# A nanobody against PqqD, one side chain at a time

A phenylalanine sits at the end of a helix in coenzyme PQQ synthesis protein D (PqqD) from Intrasporangiaceae, just before the chain turns into a loop. Its ring marked one side of the site addressed by a 124-residue nanobody. All the structures and outcomes described here were computed from models of the interface, and none was measured.

The target, possibly one domain of the protein: MKVQRWEATDELLRDGEAAILIRGNVVRLTELSTVIYLLTDRAIDVRDLADQLESRFGVPTDDSTLRKTNDAVAELIRYGILRRA

The starting nanobody: QVQLVESGGGLVQPGGSLRLSCAASGFSSWISFMAWFRQAPGKEREGVSWLGTSSGSTTYVDSVKDRFTISRHNANNTVYLQMNMLKPEDTAIYYCAAAWAVVLIYSDDSVDYWGQGTQVTVSS

Structure prediction before any mutation:
Amino acid sequence: MKVQRWEATDELLRDGEAAILIRGNVVRLTELSTVIYLLTDRAIDVRDLADQLESRFGVPTDDSTLRKTNDAVAELIRYGILRRA
Amino acid sequence: QVQLVESGGGLVQPGGSLRLSCAASGFSSWISFMAWFRQAPGKEREGVSWLGTSSGSTTYVDSVKDRFTISRHNANNTVYLQMNMLKPEDTAIYYCAAAWAVVLIYSDDSVDYWGQGTQVTVSS
């Protein structure tokens, strides 16, 4: 599955965390989801995304990297930040 | 596995100070923030202070601002809450908390890991 971010109305990046203005709402991203946001400027396969997250953040303590990446992507789709591409 | 163990609670007089510690084990860079929550008798659990694990940013509820300080020592994976100018209304069980998250929403519904709590009692 490939994912890509929606184009935001505005972005503010500070100290590794982004605030995104999208559809009239401000959404504050964590460092993890900020990296996802930056990596999804173009469509990316979720398996490749998981590999890049593991390189940056290591393996999640209580889950596989791929499963946790899928969970993060699903939440970001629910917030209107990402879409299936 | 993330485990959180609080210590440093106790009985203290009004105006006094305490420092709570939270020893974290199994800590991963996927954790987005750590926090202190408290629950007073007969009340719902409420957030007190939050620390972004990457940015180091701190947030406090207004009732503790300028009296409490959250901090972390990276070498020990320990989070602290320095509590100064303590008042009787600060009496509560204090919980260490940690969460991974995709958006920053500071509520107890977003917490993934809780400690067992440590009692703080402020009384004459």

Numbering runs sequentially along each chain, with no antibody scheme. In the starting model, the binder's W30, in CDR1, lay against that phenylalanine, F57, along with the target's L32, L53, P60, T65 and K68. In CDR3, W100 and V102 rested on target helices, while the backbone of V102 and L104 paired with the target's T30 and R28. Each variant was built on the working design, the best so far, and compared with it.

## The base and middle of CDR3

The CDR3 mutation A101->S ranked about level with the starting design and was not kept. Alanine and serine both hydrogen-bonded to the target's T30 through their backbone, so the hydroxyl added no evident contact.

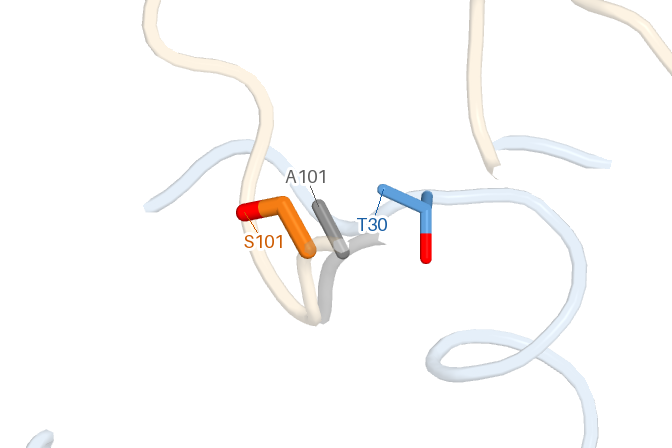
A101->S beside the target's T30, with the old side chain in gray, the new one in orange and target residues in blue. In every panel, a dashed line is a polar contact in that particular model; only those that persist from model to model count as bonds in the text.

Pairing A99->Y, at the base of CDR3, with A101->S gave a variant that came out ahead in the prediction, and it became the working design. Position 101 kept its backbone bond, and neither residue at 99 touched the target steadily. Since the serine alone had made no difference, the tyrosine was the likelier cause, perhaps by supporting the loop from within.

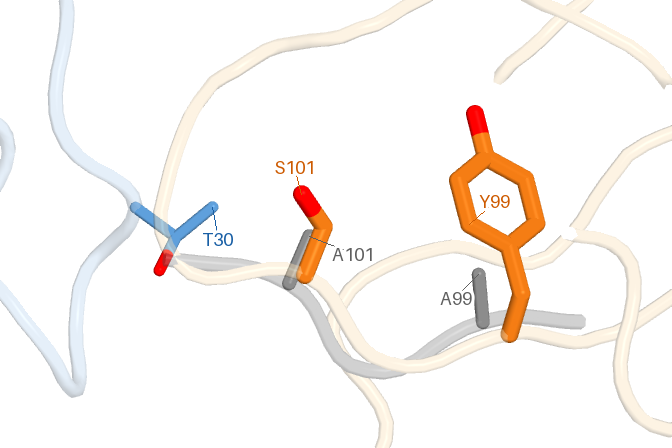
A101->S and A99->Y, with the target's T30.

## CDR1 beside the target's loop

With S28->Y and S29->I in CDR1, the nanobody ranked far lower. The binder's S28 had hydrogen-bonded to the target's V59 and T61, whereas tyrosine found no steady partner. Isoleucine still lay against F57, but the binder's W30 lost that contact and its Y113 lost a hydrogen bond to the target's D62. A large ring may have fitted poorly so close to the target's backbone, though the two mutations were not separated.

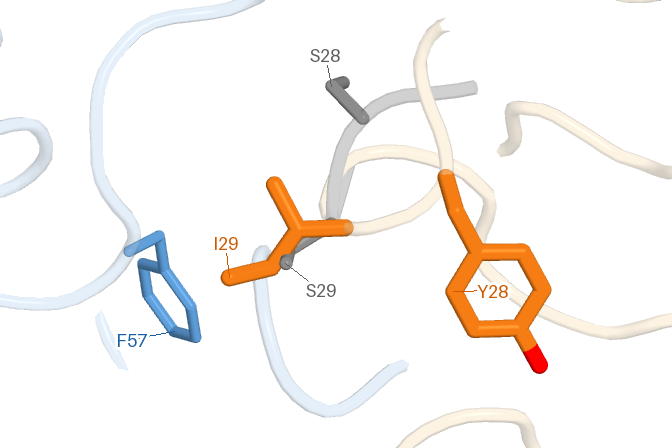
S28->Y and S29->I near the target's F57, with the old binder laid onto the new pose.

## CDR3 along the target's strand

A variant carrying V103->D and Y113->V, both in CDR3, was expected to be a much weaker binder. The valine at 103 had rested on the target's Y79, and the tyrosine at 113 had bonded to D62. The new complex could not be modelled with confidence. Putting a charge against an aromatic surface and removing a hydrogen-bonding ring could each have been costly.

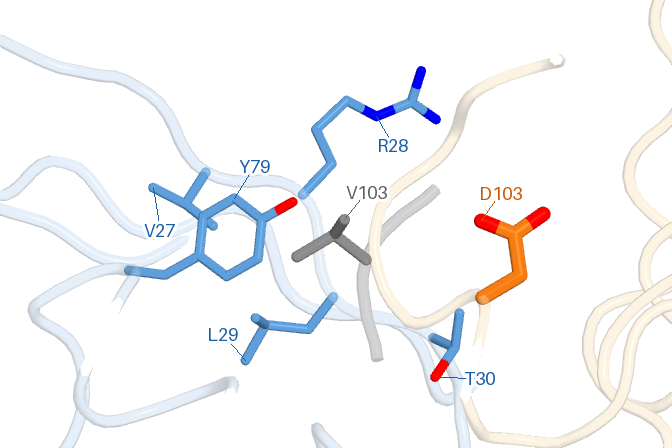
V103->D near the target's V27, R28, L29, T30 and Y79, with the variant laid onto the earlier design's pose.

L104->E, in the same loop, ranked higher and was carried forward. Leucine had lain across the target's R28, L29 and T30. Glutamate preserved the backbone pairing and packing with R28 and added a salt bridge to it. That attraction plausibly outweighed the lost hydrophobic contact and the nearby negative charge of the target's E17.

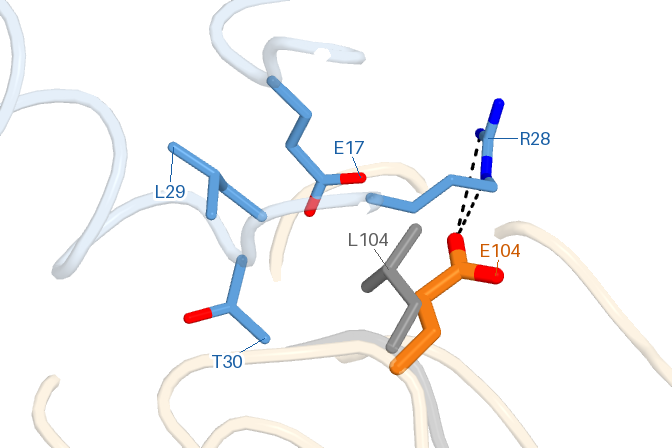
L104->E among the target's E17, R28, L29 and T30.

## Around the target's T61 and F57

In CDR1, F27->L came out ahead in the prediction and joined the working design. Both side chains only grazed the target's T61, but the neighboring S28 now packed against it, suggesting that leucine let the loop settle differently. The salt bridge from the binder's E104 disappeared in this model, so it was apparently not essential.

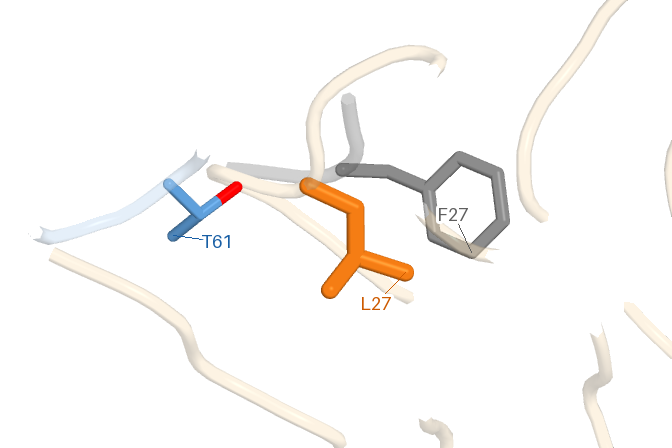
F27->L next to the target's T61.

The combination of S28->E in CDR1 with S101->H and Y113->L in CDR3 fell far behind in the prediction. Before the change, these binder positions had hydrogen-bonded to the target's T61, T30 and D62, respectively. Afterward there was no reliable binding pose to inspect, and the loss could not be assigned to any one mutation.

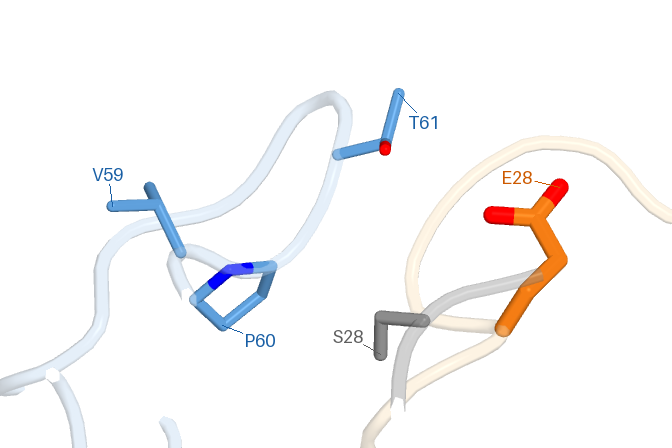
S28->E with the target's V59, P60 and T61.

S29->L in CDR1 left the ranking essentially unchanged and was set aside. Leucine lay against the target's F57 just as serine had. A greasy side chain might seem a natural partner for that ring, but it reached no additional target residue.

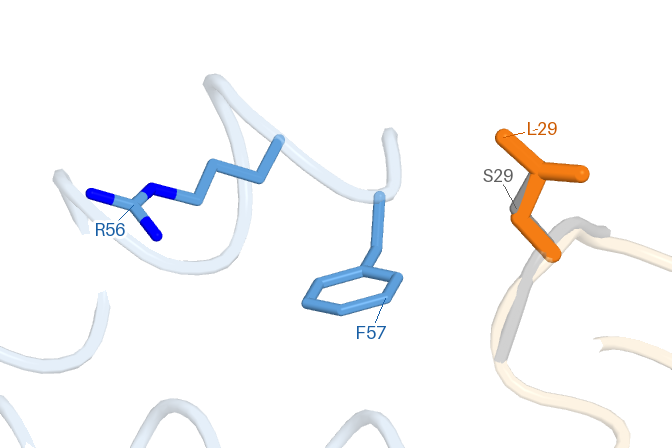
S29->L beside the target's R56 and F57.

On its own, Y113->L at the end of CDR3 ranked far lower. Tyrosine had hydrogen-bonded to the target's D62, while leucine, shorter and lacking a hydroxyl, made no steady contact. The binder's S28 also lost packing and hydrogen bonds at T61, so the tyrosine probably helped seat the nanobody against this whole loop. Its removal may have contributed to the losses in both earlier variants that replaced it.

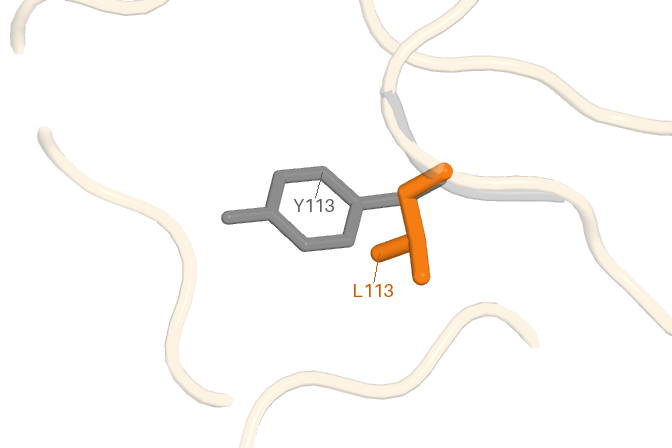
Y113->L, with the old binder laid onto the new pose and no target residue close enough to draw.

Together, S29->N in CDR1 and S101->A and D108->E in CDR3 were expected to make a stronger binder, and all three were adopted. Position 29 still met the target's F57, the restored alanine kept the backbone bond to T30, and position 108 remained without a steady partner. Elsewhere, the binder's V103 regained contact with the target's V27, and E104 re-formed its salt bridge. The gain may have been indirect, and no single mutation could be credited.

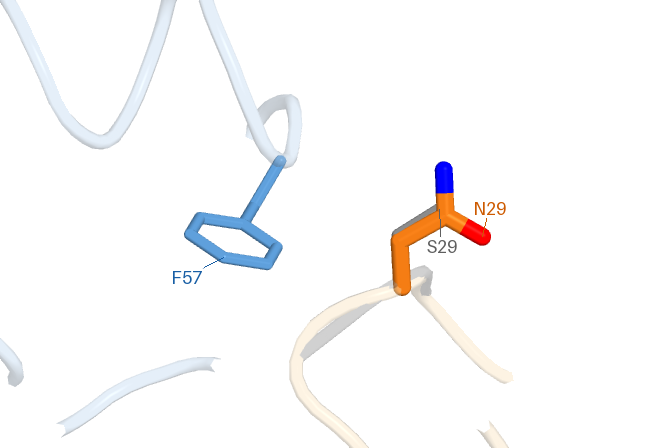
S29->N against the target's F57.

## Around the target's T30

S32->A in CDR1 with S55->F in CDR2 ranked lower. Alanine retained serine's packing on the target's T30. At 55, where serine had only brushed the target's E17, phenylalanine pressed against both D15 and E17. Covering acidic residues with a nonpolar ring may have been unfavorable, although the lost hydroxyl at 32 could also have mattered.

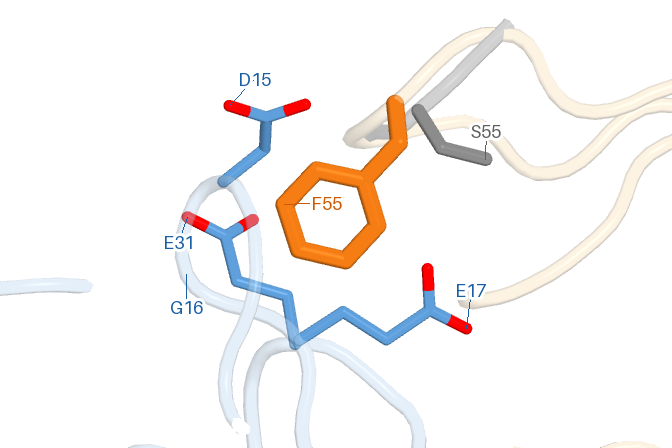
S55->F near the target's D15, G16, E17 and E31.

The single CDR1 mutation S32->N also came out behind in the prediction. Asparagine kept the packing on the target's T30 and added a hydrogen bond to it, so the contacts did not explain the drop. A new bond does not always repay the cost of fitting a larger polar group and stripping away its water.

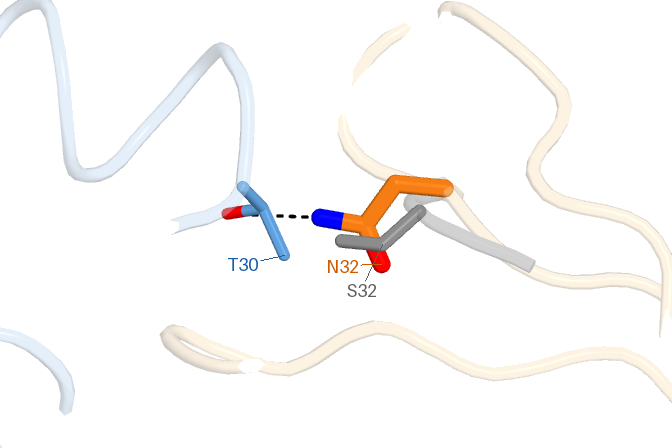
S32->N beside the target's T30.

A101->L in CDR3 produced what was expected to be a much weaker binder. The backbone bond to the target's T30 survived, but the binder's V102 lost its packing on the target's S33, and E104 lost its salt bridge. With alanine and serine both tolerated here, and histidine part of a variant that ranked far lower, the likely limit was space.

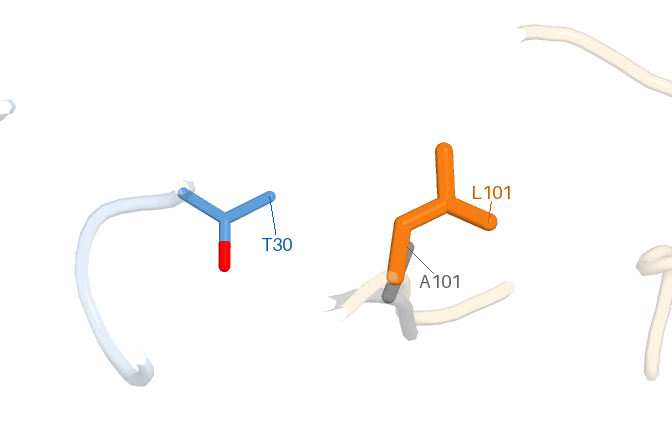
A101->L at the target's T30.

## Across CDR1

Three CDR1 mutations, L27->H, N29->D and S32->G, together ranked far lower. Position 27 gained a backbone hydrogen bond to the target's T61, while the binder's S28 lost its own. Aspartate stayed against F57, and glycine left only a faint touch on T30. Farther away, the binder's W100 lost contact with the target's D71 and A72. The interface seemed to have shifted, but which mutation moved it was unclear.

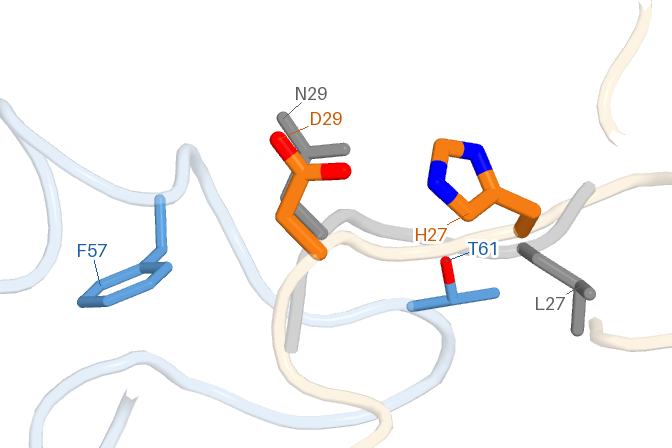
L27->H and N29->D with the target's F57 and T61.

S32->W, also in CDR1, landed far behind in the prediction. Where serine had sat against the target's T30, tryptophan reached to L32 and F57, both already partners of the binder's W30. The binder's V2 and G26 lost their hold on T61, and its S28 moved from P60 toward D62. The bulky ring appeared to gain its hydrophobic contacts by displacing the loop.

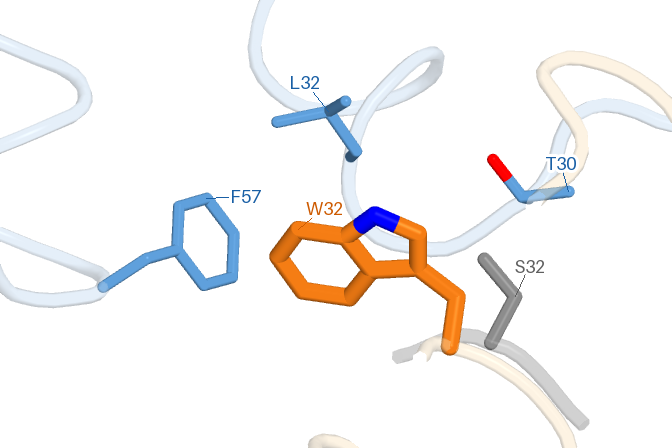
S32->W among the target's T30, L32 and F57.

The CDR1 pair G26->N and S28->R was expected to weaken binding. Glycine and serine had each made a backbone hydrogen bond to the target's T61, which their replacements scarcely touched. The binder's N29 picked up contacts with G58 and V59, but CDR3 lost some with V27, R28 and D71 on the target. Small residues probably let this stretch of backbone approach closely.

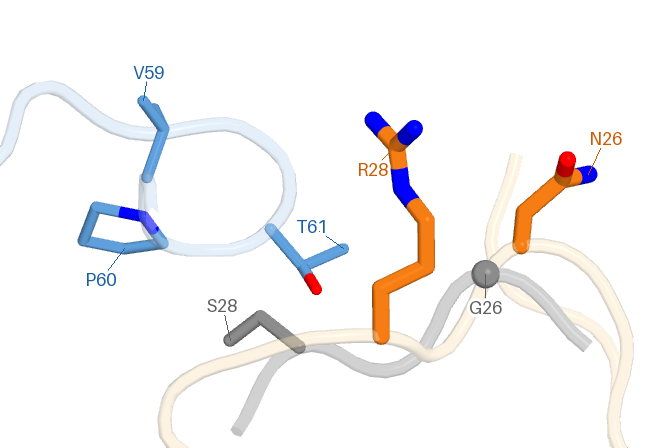
S28->R and G26->N by the target's V59, P60 and T61.

## The rim and the aromatic contacts

One mutation in each CDR, N29->K, S54->N and E104->M, gave a variant that ranked about the same and was not retained. Lysine kept the contact with the target's F57, while asparagine stayed against E31 without serine's hydrogen bond. Methionine preserved the backbone pairing with the target's R28 and traded the salt bridge for added packing on E17 and T30. Gains and losses may have cancelled.

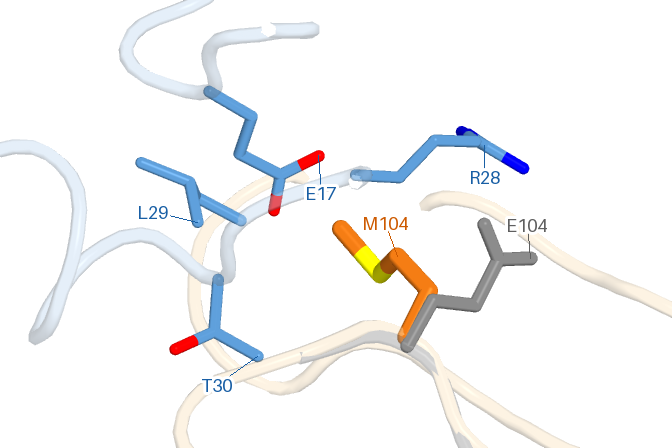
E104->M with the target's E17, R28, L29 and T30.

N29->S in CDR1 with W100->F in CDR3 came out neither ahead nor behind, leaving the working design as it was. Serine still met the target's F57. Phenylalanine kept tryptophan's contacts with the target's L32, K68 and A72 and gave up D71, suggesting that a smaller ring could cover the important part of this surface.

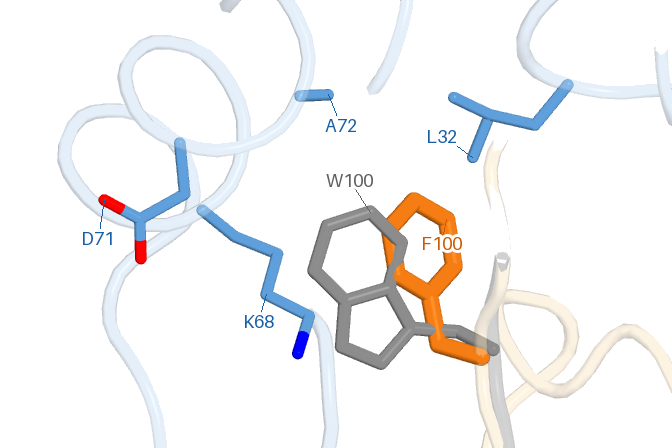
W100->F against the target's L32, K68, D71 and A72.

F33->I in CDR1 ranked far lower. Phenylalanine had packed against the target's T30, whereas isoleucine had no steady target contact, and the binder's E104 moved close to the like charge of the target's E17. The flat ring may have both reached the target and braced the neighboring loops in a way that a shorter, branched side chain could not.

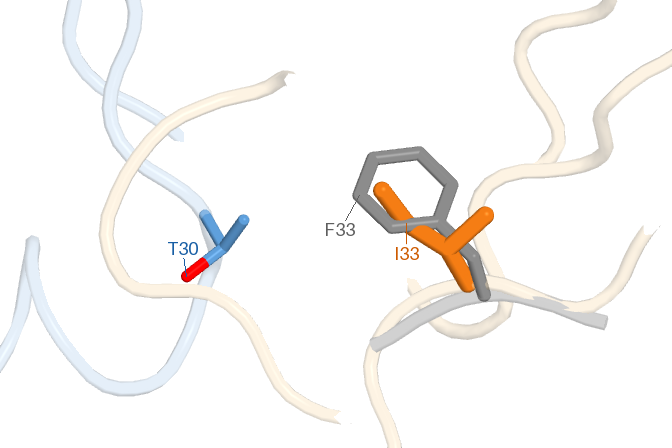
F33->I near the target's T30.

## What the site asked of a binder

The best design carried F27->L, S29->N, A99->Y, L104->E and D108->E. It ranked far higher than the start, and its interface was predicted with confidence.

Its sequence: QVQLVESGGGLVQPGGSLRLSCAASGLSNWISFMAWFRQAPGKEREGVSWLGTSSGSTTYVDSVKDRFTISRHNANNTVYLQMNMLKPEDTAIYYCAAYWAVVEIYSEDSVDYWGQGTQVTVSS

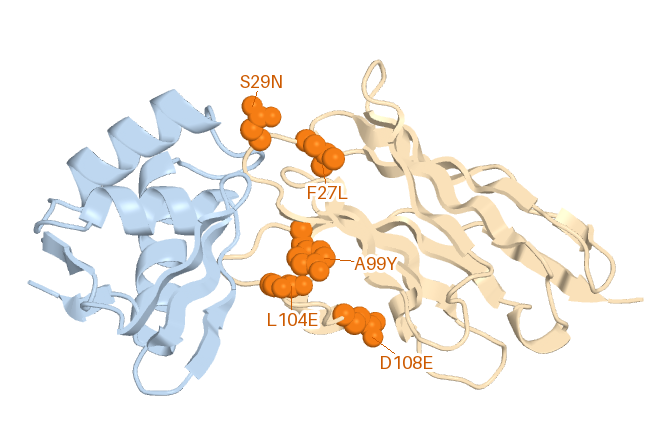
The whole final complex, with the target in pale blue, the binder in pale orange and side chains that differ from the start as orange spheres.

The modelled interface rested on the binder's W30 among the residues around the target's F57, and on V102 against the target's S33, A72, E75, L76 and Y79. Neither was mutated, so their importance was inferred from contacts alone. Backbone hydrogen bonds from binder positions 101, 102 and 104 tied CDR3 to the target's R28, T30 and S33.

Around that core, the predictions favored binder phenylalanine at 33, tyrosine at 113 toward the target's T61 and D62, and an aromatic ring at 100. They favored small residues at 101 and 32, and probably at 26 and 28, which were changed only in combinations. Glutamate did better than leucine at 104, opposite the target's R28, while position 29 accepted varied side chains. Leucine at 27 and probably tyrosine at 99 helped despite little or no direct contact.

The predictions argued against adding bulk beside the target's T30 and, less firmly, against charge at binder position 103 or a nonpolar ring at 55. They generally favored keeping CDR1 and CDR3 seated closely over adding new contacts that disturbed them.